The binder, a nanobody, covered a patch of Imm1, the immunity protein of a predicted polymorphic toxin system from Actinokineospora. That surface included an N-terminal helix, a strand bearing a phenylalanine, and a loop presenting leucine, methionine and histidine. Every structure and effect reported here came from computation rather than measurement.

Target sequence: MIDSILRGAFLHVDDLPHGVDLVSELRALNDPATPCLWVLSARSHDPHSPDRVRLKIGTHGDTGALMWIGNNQRLVPATGTNPDWATYYLAGMHDTHLPPHAEVPIETAYQALAEYLVTRERPTTIRWQPAQEE

Starting binder: EVQLVESGGGLVQPGGSLRLSCAASGFTEEILVMGWFRQAPGQEREFVALIMVLNGDSDYEDSAKGRFTISRDNAKNTVYLQMNSLKPEDTGVYFCAANAYDHTTRKTKSYWGQGTQVTVSS

This is the structural model for those sequences.
Amino acid sequence: MIDSILRGAFLHVDDLPHGVDLVSELRALNDPATPCLWVLSARSHDPHSPDRVRLKIGTHGDTGALMWIGNNQRLVPATGTNPDWATYYLAGMHDTHLPPHAEVPIETAYQALAEYLVTRERPTTIRWQPAQEE
Amino acid sequence: EVQLVESGGGLVQPGGSLRLSCAASGFTEEILVMGWFRQAPGQEREFVALIMVLNGDSDYEDSAKGRFTISRDNAKNTVYLQMNSLKPEDTGVYFCAANAYDHTTRKTKSYWGQGTQVTVSS
């Protein structure tokens, strides 16, 4: 199966083993019964750094989820569909709630991930809007 | 037997600090992630902080950022949550949690402690 790194939900994309195709790996891990969440980062390991940005990506069958966090911004897709907070499981642990409008078609989530893995910047395959406050 | 044992909870005034500890013992599986969740009366359990065992990457729920710090002692499988600038909204039972990977079955399993009470009240 997948090594221990991919089962941990926090992935520093520059530290992944050589040759890992993360889009393909997340497709293989996508379980329609279980909404799973990963938190991706690059450039900085310091969780308190103002430069730390993160892409949250969720998978739940035909539905994906995206959230961008950084520079005092919490962003979700402009066309995201969930009307209420949605539950995803981080690292196989207890639930993490994503705000309204985080959910998109799964292929949209994969396309955004594929762009992020090349650019390390906020994906442009979707438009973004501020997340609803907690 | 597998155990997660929390300590360090208590009563503190707003603005105060507490340091929670969680000692993990008895695991035969590979612990991948350790973390803290909290539950206030009448509310769902919510994420507070997680730390990856392999590389030390961590994350926090938004209201905890800048106030709370998760860390671990590599030698002891012990995780700490330093909580500063505490607010009444931080009141609740804080649970230590771990996700462990069994290389034989190729499955993960979540483990939870019994919880430690944190009360922030003037």

Numbering is sequential along each chain and follows no antibody scheme. Each mutant was made from the incumbent, the best binder up to that point, and compared with it.

The change was Asn99→Tyr with Arg106→Trp, both in CDR3, and the predicted hold on the target was looser. Asn99 had hydrogen-bonded to the backbone of target Ala91 and rested against Ala91, Gly92 and Met93, while Arg106 only grazed target Arg7. The mutant could not be placed reliably. Losing the hydrogen bond was a plausible cause, though neither mutation was tried alone.

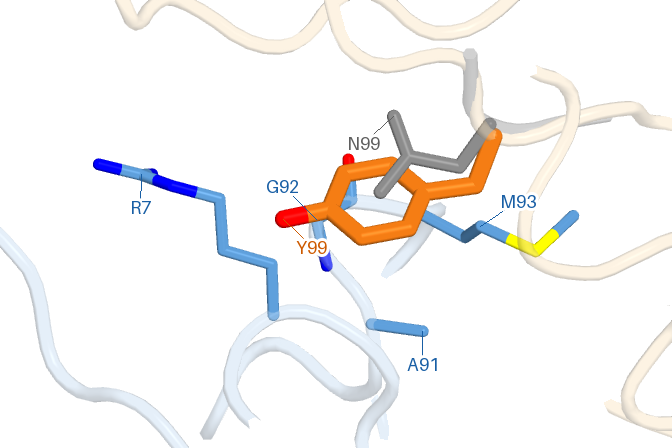
Asn99→Tyr overlaid on the earlier pose, with the old side chain gray, the new one orange, and target Arg7, Ala91, Gly92 and Met93 blue. Here and below, any dashes link polar atoms that lie close in one sampled model; the text goes by what most predictions agree on, which may be fewer bonds.

In predicted binding, Leu50→Arg with Arg106→His made the binder inferior to the incumbent. Leu50, in CDR2, had sat among target Phe10, Leu90 and Met93. No dependable pose emerged, but this hydrophobic cluster was probably a poor home for a charge.

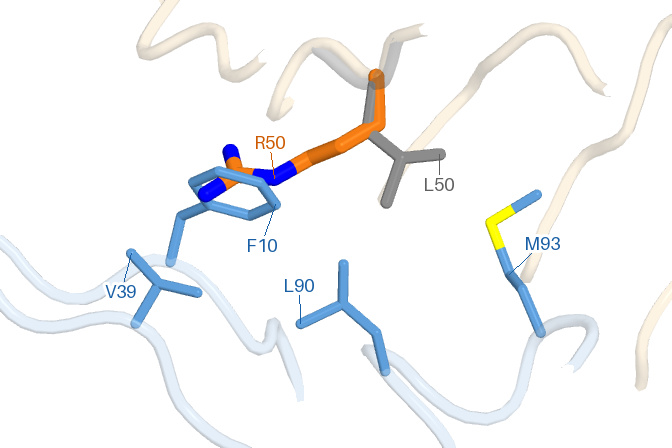
Leu50→Arg overlaid on the earlier pose, with target Phe10, Val39, Leu90 and Met93.

With Tyr101→Asn and His103→Ser in CDR3, the binder was expected to hold the target less firmly. Tyr101 had lain against target Arg7, and His103 had brushed target Ser4. The mutant's placement was uncertain, so the loss of a ring beside the arginine was only a possible explanation.

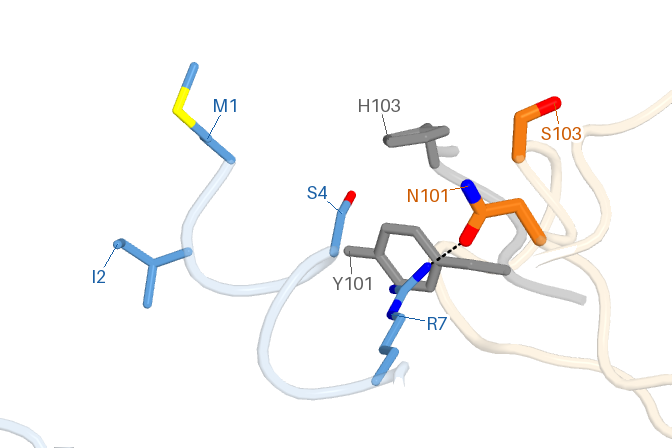
Tyr101→Asn and His103→Ser, with target Met1, Ile2, Ser4 and Arg7.

The change Met52→Ser, in CDR2, made the modelled hold far tighter, and this mutant became the incumbent. Methionine had touched target Gly8 and Phe10, whereas serine kept only Phe10. Meanwhile binder Leu32 reached target Gly8, binder Val33 reached target Phe10, and binder Asp59 formed a salt bridge with target Lys56. The smaller side chain apparently let its neighbours settle against the target.

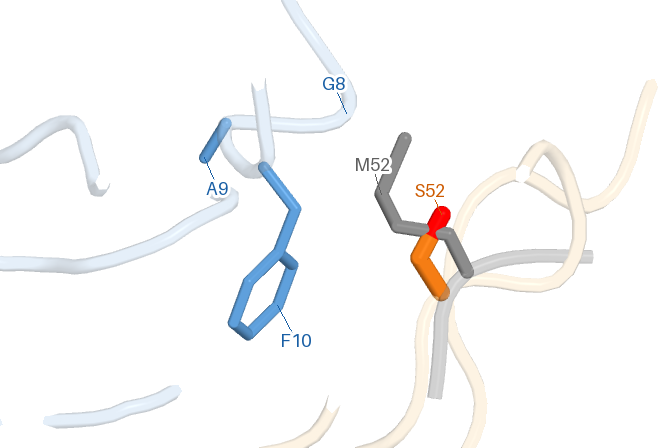
Met52→Ser, with target Gly8, Ala9 and Phe10.

Ser52→Asp with Ala97→Leu left the binder far inferior to the incumbent in predicted binding. Aspartate still met target Phe10, while leucine, in CDR3, lost alanine's faint contact with target Met93. Contacts appeared elsewhere, but binder Leu32 left target Ser4, and binder Val33 left target Phe10 and Ala91. Either a charge beside the ring or the added bulk at 97 may have shifted the fit.

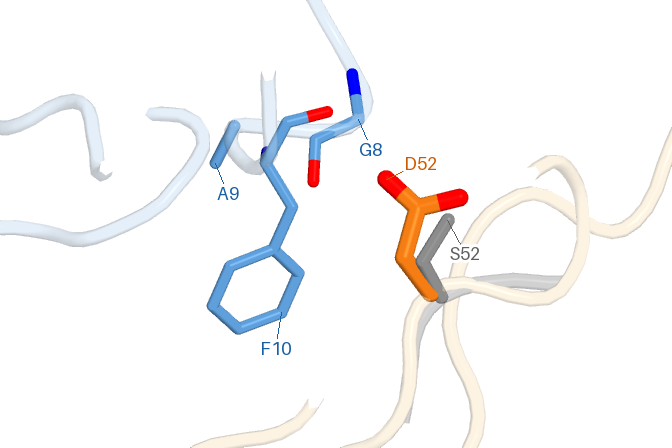
Ser52→Asp, with target Gly8, Ala9 and Phe10.

With Ser52→Ile and Asp59→Val in CDR2, the binder was predicted to hold the target far less firmly. Both original residues had touched target Phe10, and valine could not replace the aspartate's salt bridge to target Lys56. Renewed crowding at 52 was also possible, but there was no trustworthy pose to show it.

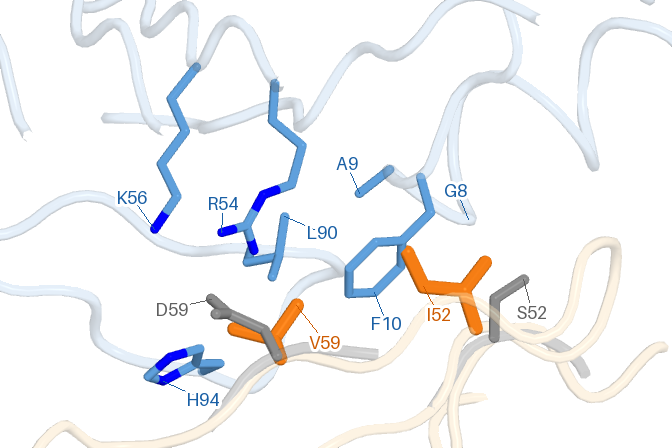
Ser52→Ile and Asp59→Val overlaid on the earlier pose, with target residues including Phe10 and Lys56.

The change was Ser58→Thr with His103→Ser, and the computed hold was looser. Position 58, in CDR2, kept its backbone hydrogen bond to target Arg52. His103, which in this incumbent hydrogen-bonded to target Ser4, gave way to a serine with no lasting contact. That loss may have outweighed a new salt bridge between binder Asp62 and target Arg74.

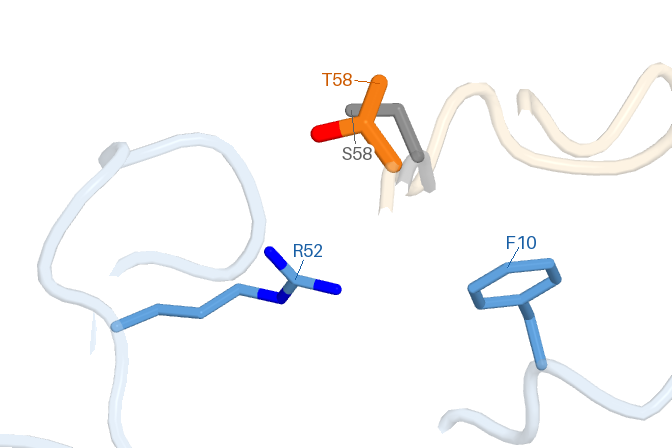
Ser58→Thr, with target Phe10 and Arg52.

For modelled binding, Asn55→Leu in CDR2 was far inferior to the incumbent. Asparagine had hydrogen-bonded to the backbone of target Phe10 and leaned on target His12. Leucine, similar in size but lacking the amide, merely skimmed the surface. Binder Asp57 also lost its hydrogen bond to target His12, and binder Asp59 its bridge to target Lys56, suggesting that the asparagine anchored this loop.

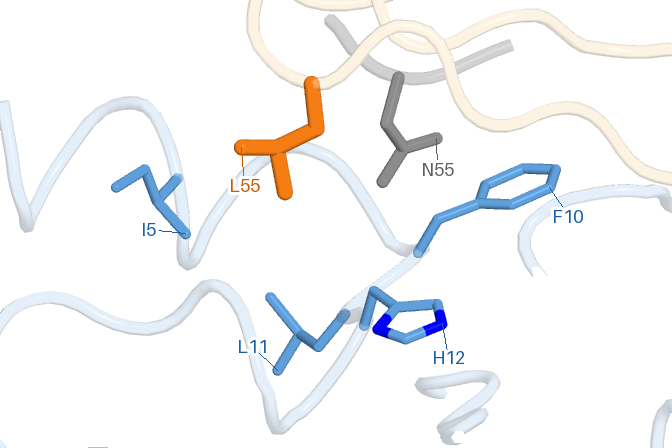
Asn55→Leu, with target Ile5, Phe10, Leu11 and His12.

With Asn55→Arg and Asp57→Glu, the binder was expected to grip far less firmly. Both longer side chains still touched target His12, and they found new partners: arginine a salt bridge to target Asp15, glutamate a hydrogen bond to target Ser41. These seemed poor substitutes for the lost hydrogen bonds to the target's Phe10 backbone and His12.

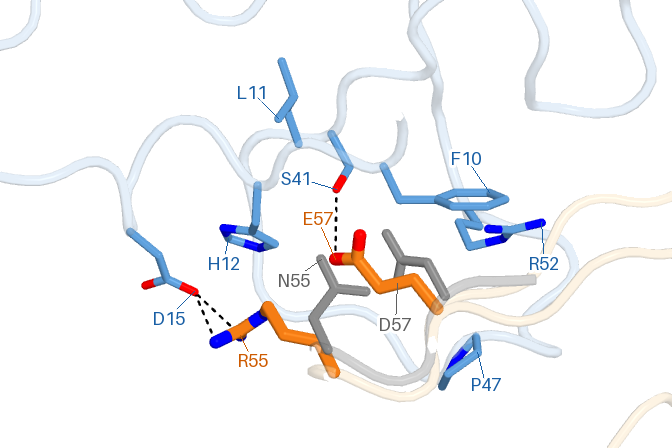
Asn55→Arg and Asp57→Glu, with target residues including Phe10, His12, Asp15 and Ser41.

The change Asp57→Ile loosened the predicted hold. Isoleucine lay across target Phe10, Leu11 and His12 but could not keep the hydrogen bond to His12. Binder Asn55 also stopped resting on that histidine, and binder Val33 left target Met93. Polar pairing appeared to matter more here than added hydrophobic surface.

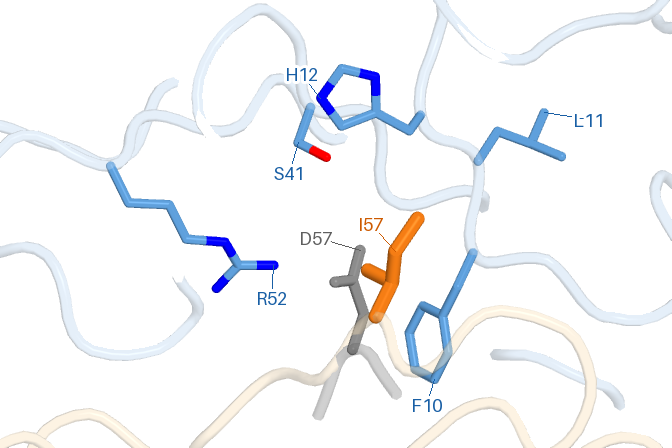
Asp57→Ile, with target Phe10, Leu11, His12, Ser41 and Arg52.

In computed binding, Leu54→Glu with Ala97→Val fell far below the incumbent. Position 54, in CDR2, stayed in only light contact with the target's helix, and valine settled against target Met93. Despite gains elsewhere, binder Tyr101 left target Asp3, and binder His103 lost its hydrogen bond to target Ser4. A carboxylate beside hydrophobic target Ile5 may have been costly, although the valine could not be excluded.

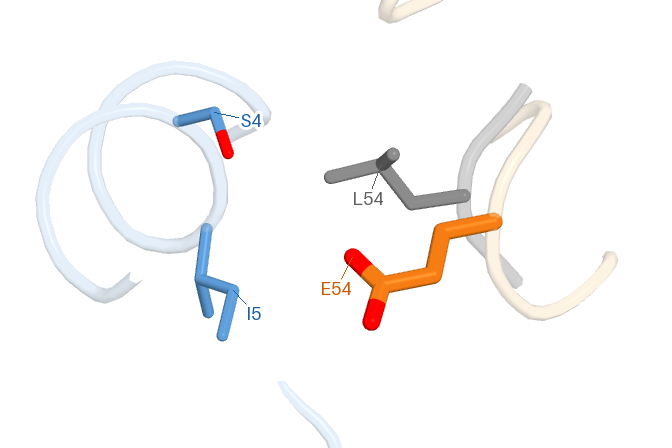
Leu54→Glu, with target Ser4 and Ile5.

With His103→Arg and Ser110→Ile in CDR3, the binder was predicted to hold the target more firmly, and both mutations were carried forward. Isoleucine packed against target Met93, which serine had scarcely reached. Arginine gave up the hydrogen bond to target Ser4 and found no stable partner, while binder Val33 and Thr108 left target Phe10 and Arg7, respectively. The new hydrophobic contact may have compensated, but the credit belonged to the pair.

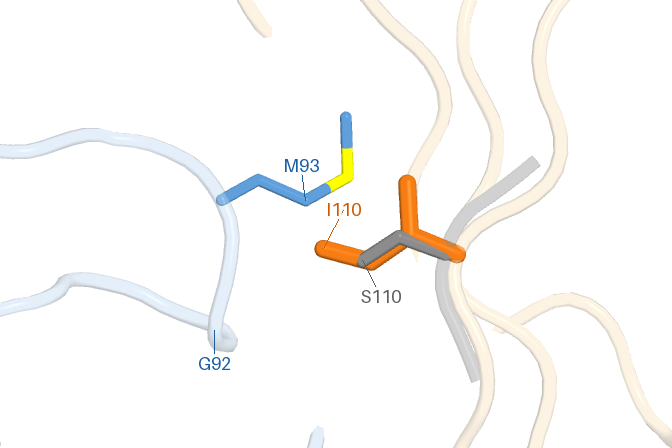
Ser110→Ile, with target Gly92 and Met93.

The change was Asn99→His with Thr108→Tyr, and the modelled hold was far looser. Histidine kept the hydrogen bond to the backbone of target Ala91, and tyrosine lay against target Arg7 and Gly92. Binder Val33 traded target Ala91 for Phe10. In the binder's framework, Phe37 switched from target Met93 to His94, which binder Phe47 no longer touched. The contacts did not explain so large a decline.

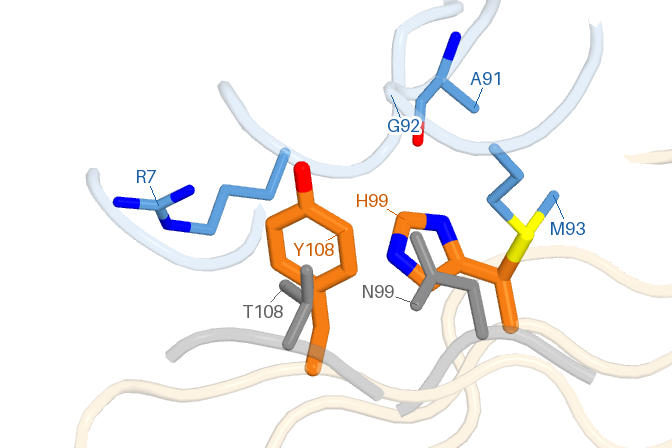
Asn99→His and Thr108→Tyr, with target Arg7, Ala91, Gly92 and Met93.

Ser52→Arg with Ser58→Thr made the binder far inferior to the incumbent in expected binding. Ser52 had rested on target Phe10, while Ser58 made only glancing contacts. The mutant had no reliable pose, but a long, charged side chain probably fitted badly where serine had outdone methionine.

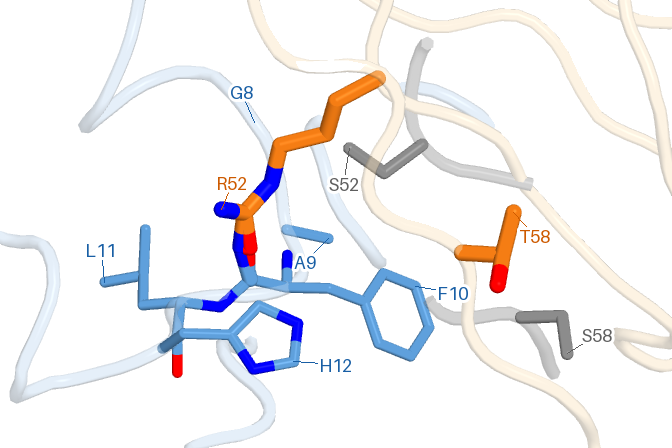
Ser52→Arg and Ser58→Thr, with target Gly8 through His12.

With Leu32→Phe in CDR1 and Leu54→Phe in CDR2, the binder was computed to hold the target more firmly, and this mutant became the incumbent. Position 32 kept target Ser4 and Arg7 and added Gly8 and Ala91; position 54 kept target Ile5 and added Ser4. Together the rings seemed to cover the helix well enough to offset losses elsewhere, including the contact between binder Ile110 and target Met93.

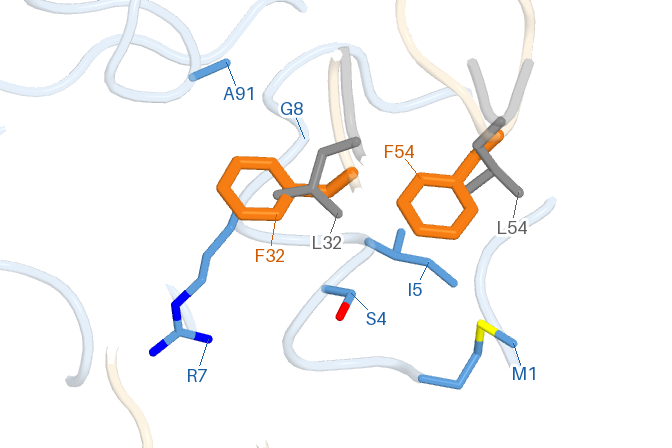
Leu32→Phe and Leu54→Phe, with target Met1, Ser4, Ile5, Arg7, Gly8 and Ala91.

The change Asn55→Leu, applied to this incumbent, made the predicted hold far looser. Leucine kept the contact with target His12, and the only recorded loss was the hydrogen bond to the backbone of target Phe10. That strengthened the inference that the amide itself mattered.

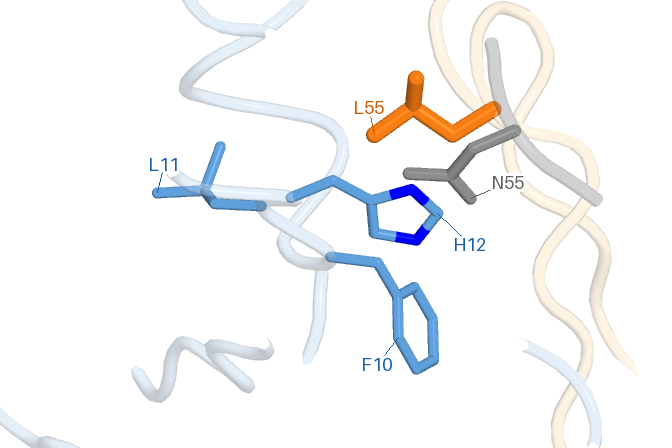
Asn55→Leu, with target Phe10, Leu11 and His12.

The best design carried Leu32→Phe, Met52→Ser, Leu54→Phe, His103→Arg and Ser110→Ile. Its predicted binding was far better than that of the start, and its interface was modelled with confidence.

Final binder: EVQLVESGGGLVQPGGSLRLSCAASGFTEEIFVMGWFRQAPGQEREFVALISVFNGDSDYEDSAKGRFTISRDNAKNTVYLQMNSLKPEDTGVYFCAANAYDRTTRKTKIYWGQGTQVTVSS

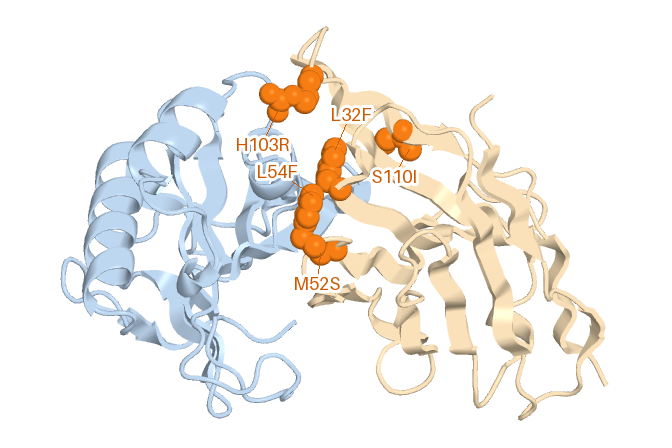
The final complex, with the target pale blue, the binder pale orange, and side chains that differ from the start as orange spheres.

Along the target's strand, the predictions favored small or polar binder residues: serine at 52 against target Phe10, asparagine at 55 bonding to that residue's backbone, and aspartate at 57 bonding to target His12. Single mutations supported each of these. The other preferences rested on paired mutations and were less certain: aromatic rings at binder positions 32, 54 and 101 over the target's helix, leucine at 50 against target Phe10 and Leu90, asparagine at 99 on the backbone of target Ala91, and arginine at 103 together with isoleucine at 110. The predictions argued most clearly against bulk at 52 and against trading the hydrogen bonds at 55 and 57 for hydrophobic contact, and more tentatively against charges at 50, 52 and 54 or larger side chains at 97 and 99.